Client: What is the target, and where is its site?

Consultant: It is a Streptomyces protein containing an Immunity protein 35 domain, possibly just that domain. The site spans a helix and neighboring strands and loops. All structures and binding effects here are predicted, not measured.

Client: The target sequence is: MSTSEHVDWQTTADALSALPVGARALVWVRRTDGRSREAVGWLLNAVVTAEGVMLLDGSSGVPLSLDPAGVHRLHVIRYR

The starting antibody Fv, numbered sequentially along each chain, is: VH: QVQLQQSGPGLVKPSGTLSLTCAVSGASFNILAWWSWVRQSPGRGLEWIGGILFLGYTKYSPSLKSRVTMSVDQPKNQFSLHLTSVTAADTAVYYCARLGNRTDYWGQGTLVTVSS VL: DIQLTQSPSSLSVSVGDRVTITCRASQADLDGLAWYQQKPGKAPKLLLYATDGRASGVPSRFSGSGSGTDFTLTISSLQPEDFATYYCQHSYKGYFFGGGTKVEIK

Is binding gained or reduced with heavy L55Y in CDR-H2 and heavy R102I in CDR-H3?

Consultant: Reduced, in the prediction. Neither this design nor the start has a reliable pose, so contacts cannot explain why. The start remains the working design.

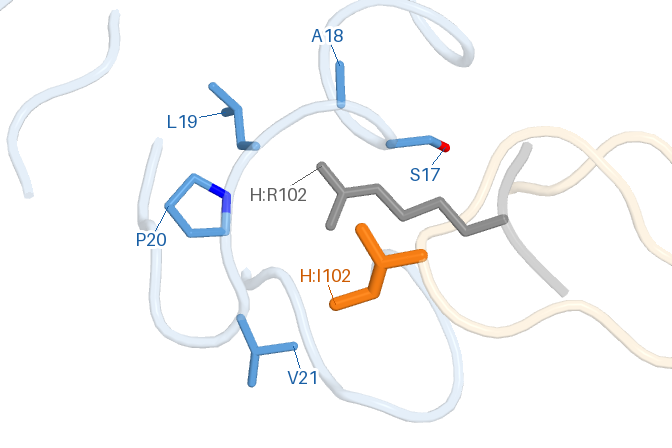
Heavy R102I near target S17 to V21, with old side chains gray, new ones orange and target residues blue. These views use one predicted model apiece and draw its polar contacts as dashes; only those that persist from model to model count as bonds in the text.

Client: Are heavy L32F and W34S, both in CDR-H1, an upgrade?

Consultant: No, a predicted downgrade. One side chain grows and the other shrinks sharply, but with placement still uncertain, the cause is unclear.

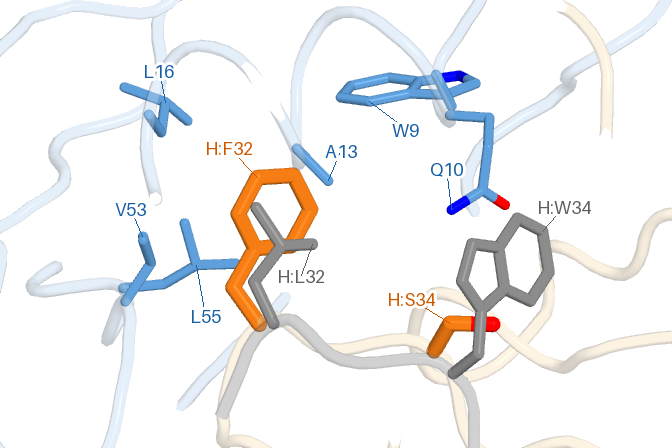
Heavy L32F and W34S near target W9, Q10 and V53.

Client: Claim: heavy F54H and Y57I, in CDR-H2, make a better binder. Agree or disagree?

Consultant: Disagree; predicted binding is about equal. There is still no dependable pose to interpret, and we keep the start.

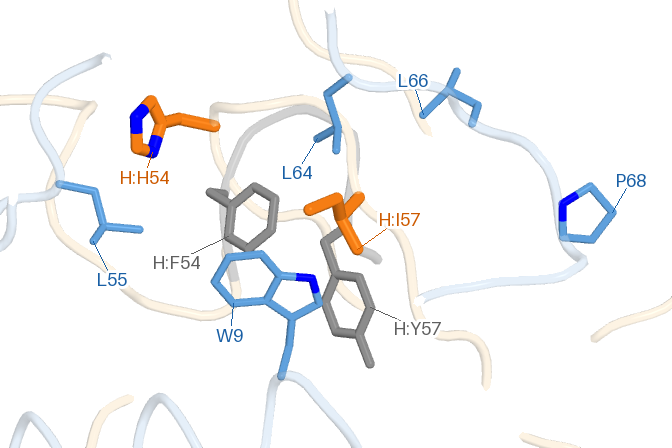
Heavy F54H and Y57I near target W9, L55 and L66.

Client: Do heavy Y57S and light G32Y, in CDR-L1, bring about stronger binding?

Consultant: Yes, stronger binding is predicted, and a credible pose emerges. Light Y32 lies against target D14, A15 and A18, while heavy S57 grazes target L66 and P68. The ring plausibly covers helix surface that glycine cannot, though either replacement could be responsible. This becomes the working design.

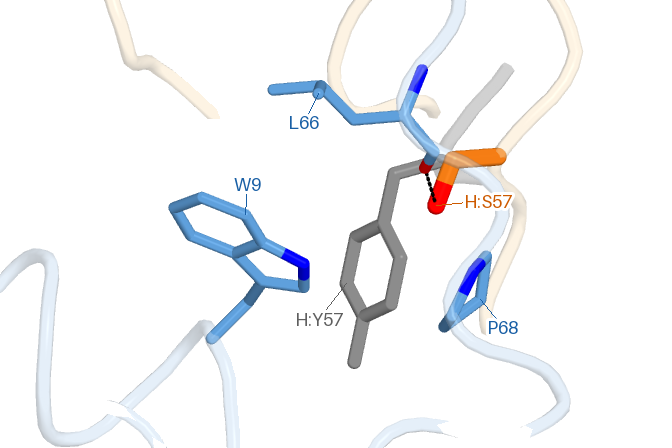
Heavy Y57S near target W9, L66 and P68.

Client: Is binding gained or reduced with heavy N30D, I31L, R98G and R102S?

Consultant: Greatly reduced, by prediction, with no trustworthy pose. In the working design's CDR-H1, heavy N30 rests on target P63, and heavy I31 on target G52 and M54. In CDR-H3, heavy R98 and R102 hydrogen-bond to the backbone of target E51 and L19, respectively. Glycine and serine probably cannot replace those long donors.

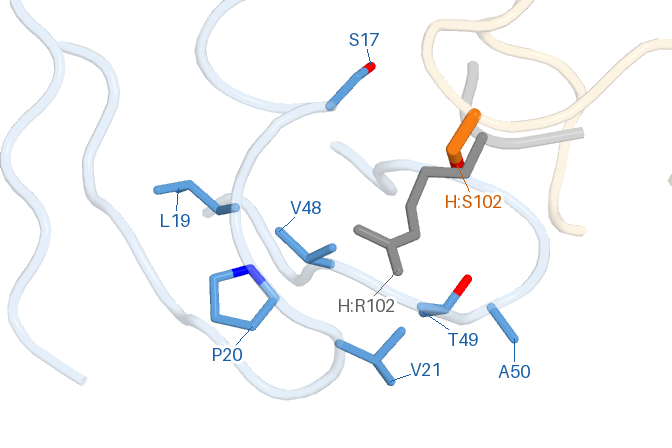
Heavy R102S, laid onto the earlier pose, near target S17, L19 and V21.

Client: Are heavy I31E and N101L with light A50Q and S91E an upgrade?

Consultant: No, a large predicted downgrade, and the pose becomes uncertain. Beforehand, heavy I31 and N101 meet target G52, light A50 in CDR-L2 meets target A18, and light S91 in CDR-L3 hydrogen-bonds to target D14. The new glutamates may be repelled by target D14 and E51.

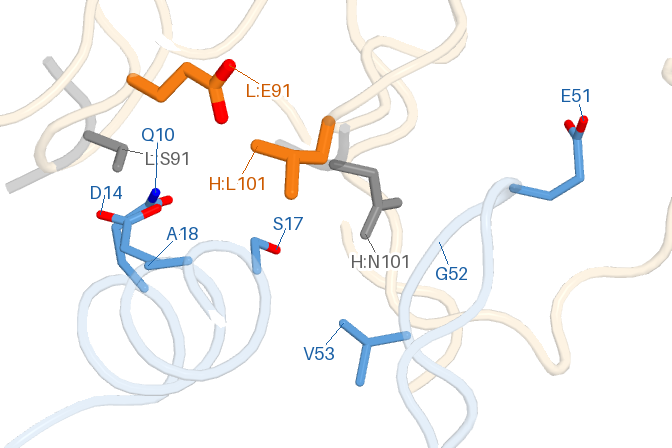
Heavy N101L and light S91E near target D14, S17 and G52.

Client: Claim: heavy N101F and T103N with light K93G make a better binder. Agree or disagree?

Consultant: Disagree; it is modelled as about equal. Heavy 101 leaves target G52 and brushes target S17. Heavy 103 trades a hydrogen bond to target E51's backbone for a glancing touch on target A50. Light 93 loses its faint contact with target D8 and Q10. The lost contacts may matter little, or be offset. The working design stays.

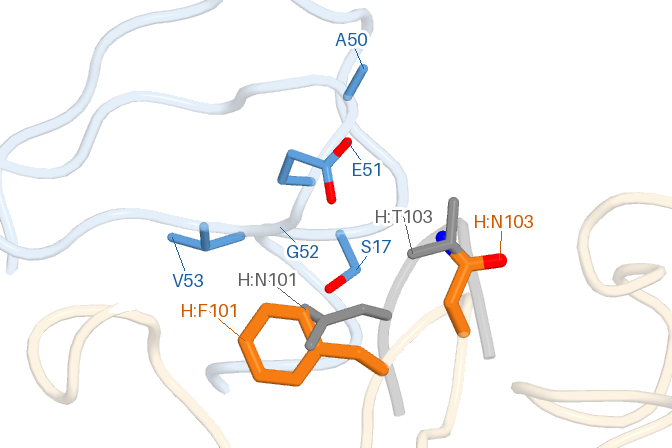
Heavy N101F and T103N near target S17, A50 and E51.

Client: Do heavy F54D, N101F and R102Y with light Y92F bring about stronger binding?

Consultant: No, predicted binding weakens sharply, without a reliable pose. In the working design, heavy F54 lies on target L55 and L66, and light Y92 on target T11. Aspartate probably suits those leucines poorly, and losing heavy R102's backbone hydrogen bond may add to the cost.

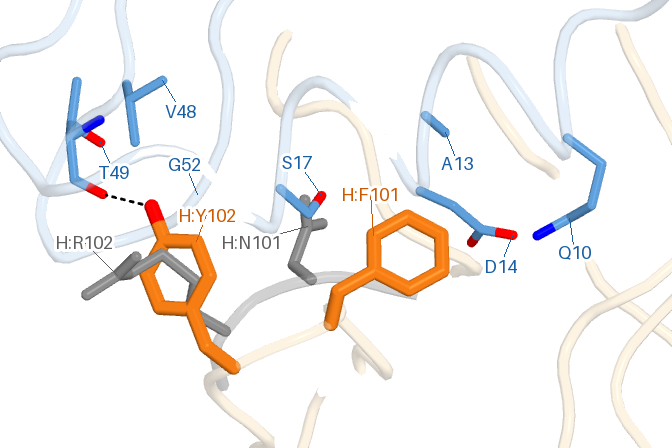
Heavy R102Y and N101F near target S17, V48 and G52.

Client: Is binding gained or reduced with heavy L32Y and N101L plus light Y32V and S91R?

Consultant: Much reduced, in the prediction, and placement is unresolved. Heavy L32 normally nestles among target W9, A13, V53 and L55, where tyrosine may be too bulky. Light Y32's helix packing and light S91's hydrogen bond are also at stake, so the blame cannot be assigned.

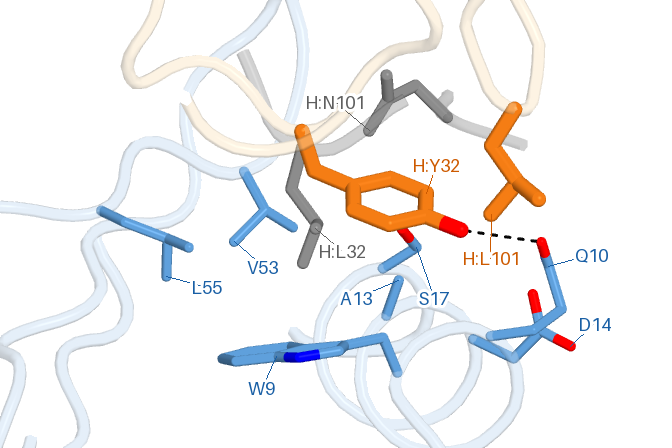
Heavy L32Y and N101L near target W9, A13 and V53.

Client: Are heavy F54Y, R98H and Y105W with light Y32F an upgrade?

Consultant: No, a predicted downgrade with no dependable pose. Heavy R98 and Y105 both hydrogen-bond to target E51 in the working design, and their replacements may not reproduce that geometry. The other two add or remove a hydroxyl on packing rings.

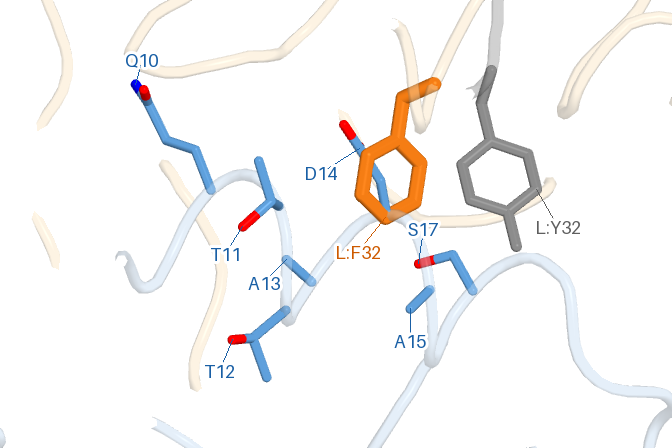
Light Y32F, laid onto the earlier pose, near target T11, D14 and A15.

Client: Claim: heavy N101F with light G53N, Y92F and K93G makes a better binder. Agree or disagree?

Consultant: Agree, it is predicted to bind better. Heavy F101 now covers target S17 and A18, and light 92 moves from target T11 to A13 and S17. Light N53 and G93 make no lasting contact. Elsewhere, heavy L32 and L53 gain helix contacts, while heavy I31, heavy W34 and light A50 lose some packing. Flat rings may suit the helix's small side chains, but both phenylalanines also appear in a much poorer design, so context matters. All four replacements carry forward.

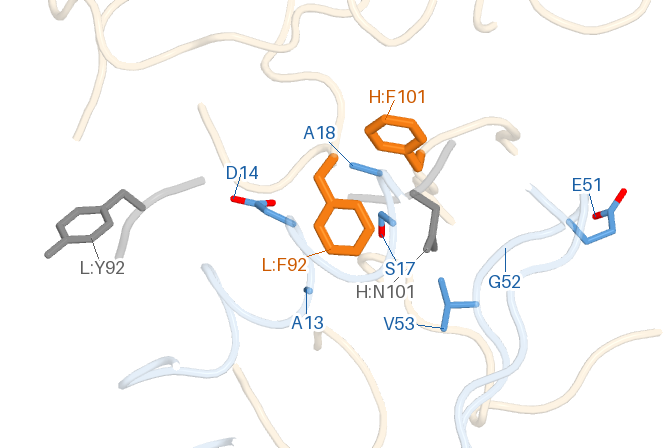
Heavy N101F and light Y92F near target A13, S17 and A18.

Client: Does heavy F101Y bring about stronger binding?

Consultant: No; predicted binding roughly matches the working design. Either ring covers target S17 and A18, suggesting the hydroxyl adds little, even though heavy I31 and W34 regain some packing. We keep phenylalanine.

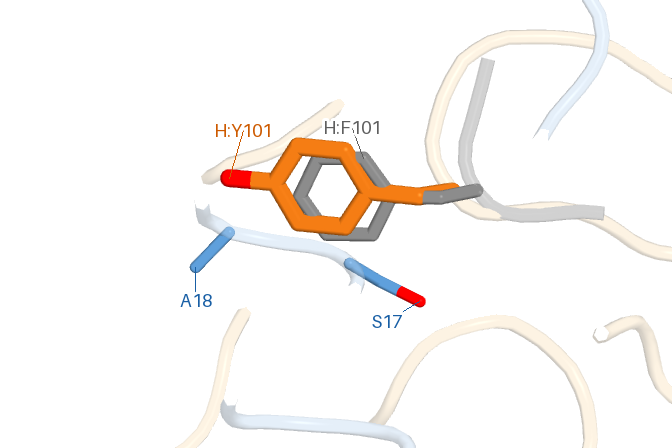
Heavy F101Y beside target S17 and A18.

Client: Is binding gained or reduced with heavy N30M, L32P, F54I and L55Y?

Consultant: Sharply reduced, by prediction, leaving no credible pose. Heavy N30 and L32 ordinarily pair backbone to backbone with target L55 and V53. Proline lacks an amide hydrogen and could disrupt that pairing. Heavy F54's packing on target W9, L55 and L64 may suffer too.

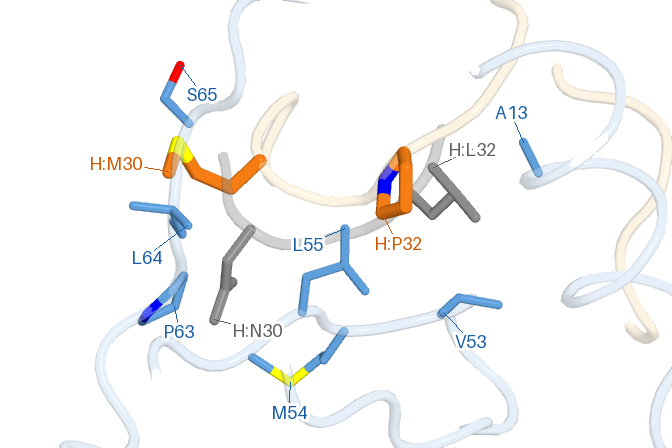
Heavy L32P and N30M near target V53, M54 and L55.

Client: Are heavy I31F, L53V, G56R and S57N an upgrade?

Consultant: No, a predicted downgrade, with uncertain placement. In the working design, heavy I31 touches target M54, heavy L53 and S57 meet target W9, and heavy G56 skims target L66 and P68. Valine may fall short, and arginine may fit that nonpolar patch badly.

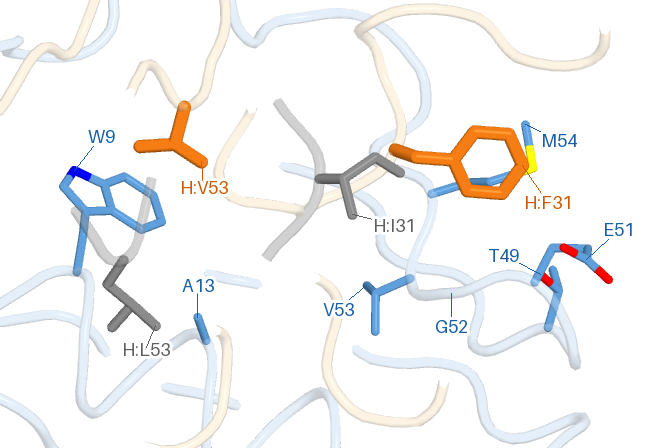
Heavy I31F and L53V near target W9, A13 and M54.

Client: Claim: heavy G56V alone makes a better binder. Agree or disagree?

Consultant: Disagree; the prediction is about equal. Valine settles against target W9 and L66, which glycine scarcely exploits, yet extra contact need not mean extra affinity. Glycine stays.

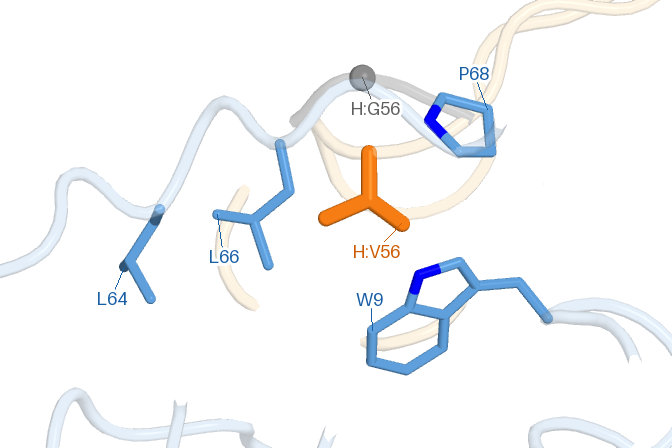
Heavy G56V near target W9, L66 and P68.

Client: Does heavy L55I bring about stronger binding?

Consultant: Yes, stronger binding is predicted. Leucine only skirts target L64, S65 and L66, whereas isoleucine presses on target W9 and L66. Heavy W34 gains packing on target Q10 and a hydrogen bond to target D14, though heavy L32 and light F92 shed some helix contact. Branching nearer the backbone probably seats the loop better. This is the new working design.

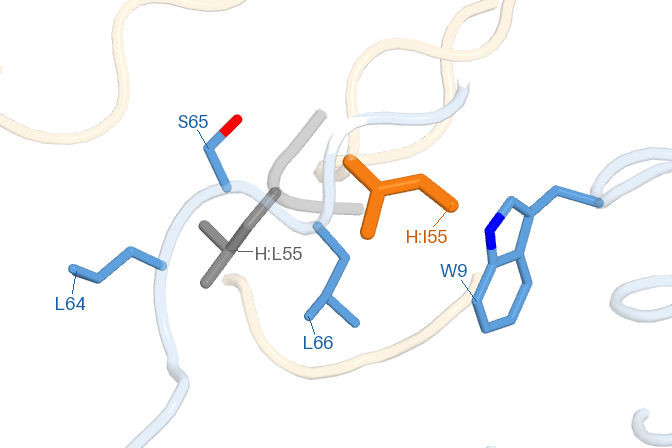
Heavy L55I near target W9, L64 and L66.

Client: Is binding gained or reduced with heavy F54Y and Y105F plus light Y32V?

Consultant: Reduced, as modelled. Heavy 54 loosens from target L55, heavy 105 loses its packing and hydrogen bond with target E51, and light 32 leaves target A18. Heavy Y105's hydroxyl and light Y32's reach probably matter, though neither is tested alone.

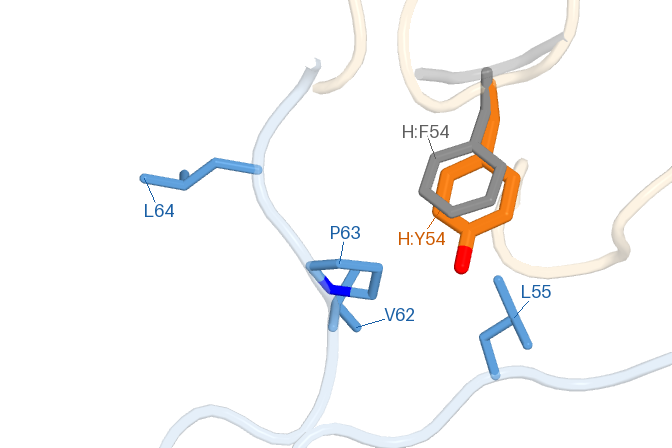
Heavy F54Y near target L55, P63 and L64.

Client: Are heavy I31L and K59R with light Y95R an upgrade?

Consultant: Yes, a predicted upgrade, and all three are kept. Heavy 31 extends its packing from target G52 and M54 to E51 and V53 as well. Heavy 59 in CDR-H2 and light 95 in CDR-L3, previously without stable contacts, both form salt bridges with target D14. Heavy R59 and S57 also meet target Q10, while heavy F54 leaves target L55. Charge pairing is a plausible reason, but the credit cannot be divided.

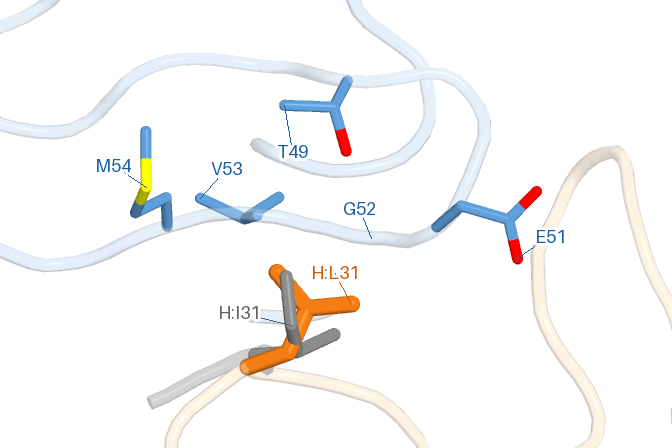
Heavy I31L beside target E51, G52, V53 and M54.

Client: Which design is best overall?

Consultant: This last one, predicted to bind far better than the start, with a moderately confident interface. Its sequence is: VH: QVQLQQSGPGLVKPSGTLSLTCAVSGASFNLLAWWSWVRQSPGRGLEWIGGILFIGSTRYSPSLKSRVTMSVDQPKNQFSLHLTSVTAADTAVYYCARLGFRTDYWGQGTLVTVSS VL: DIQLTQSPSSLSVSVGDRVTITCRASQADLDYLAWYQQKPGKAPKLLLYATDNRASGVPSRFSGSGSGTDFTLTISSLQPEDFATYYCQHSFGGRFFGGGTKVEIK

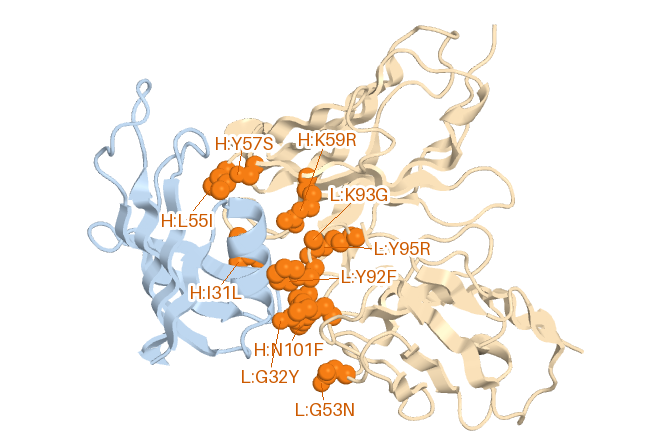
The final complex, target pale blue and binder pale orange, with side chains changed from the start as orange spheres.

Client: What does this target want from a binder?

Consultant: The predictions favor aliphatic side chains at heavy 31, 32, 53 and 55, covering target W9, A13, E51 to L55, and L66, with heavy L32's backbone paired to target V53. They favor rings along the helix: heavy W34, phenylalanine or tyrosine at heavy 101, and light Y32 and F92.

They also favor positive charges and hydrogen-bond donors: heavy R59 and light R95 at target D14, heavy R98 and Y105 at target E51, and heavy R102 at the backbone of target S17 and L19.

The warnings are more tentative because they come from combined replacements. The predictions disfavor acids near target D14, E51 or the nonpolar patch, rings or proline at heavy 32, shrinking light Y32, and removing the CDR-H3 arginines or heavy Y105's hydroxyl.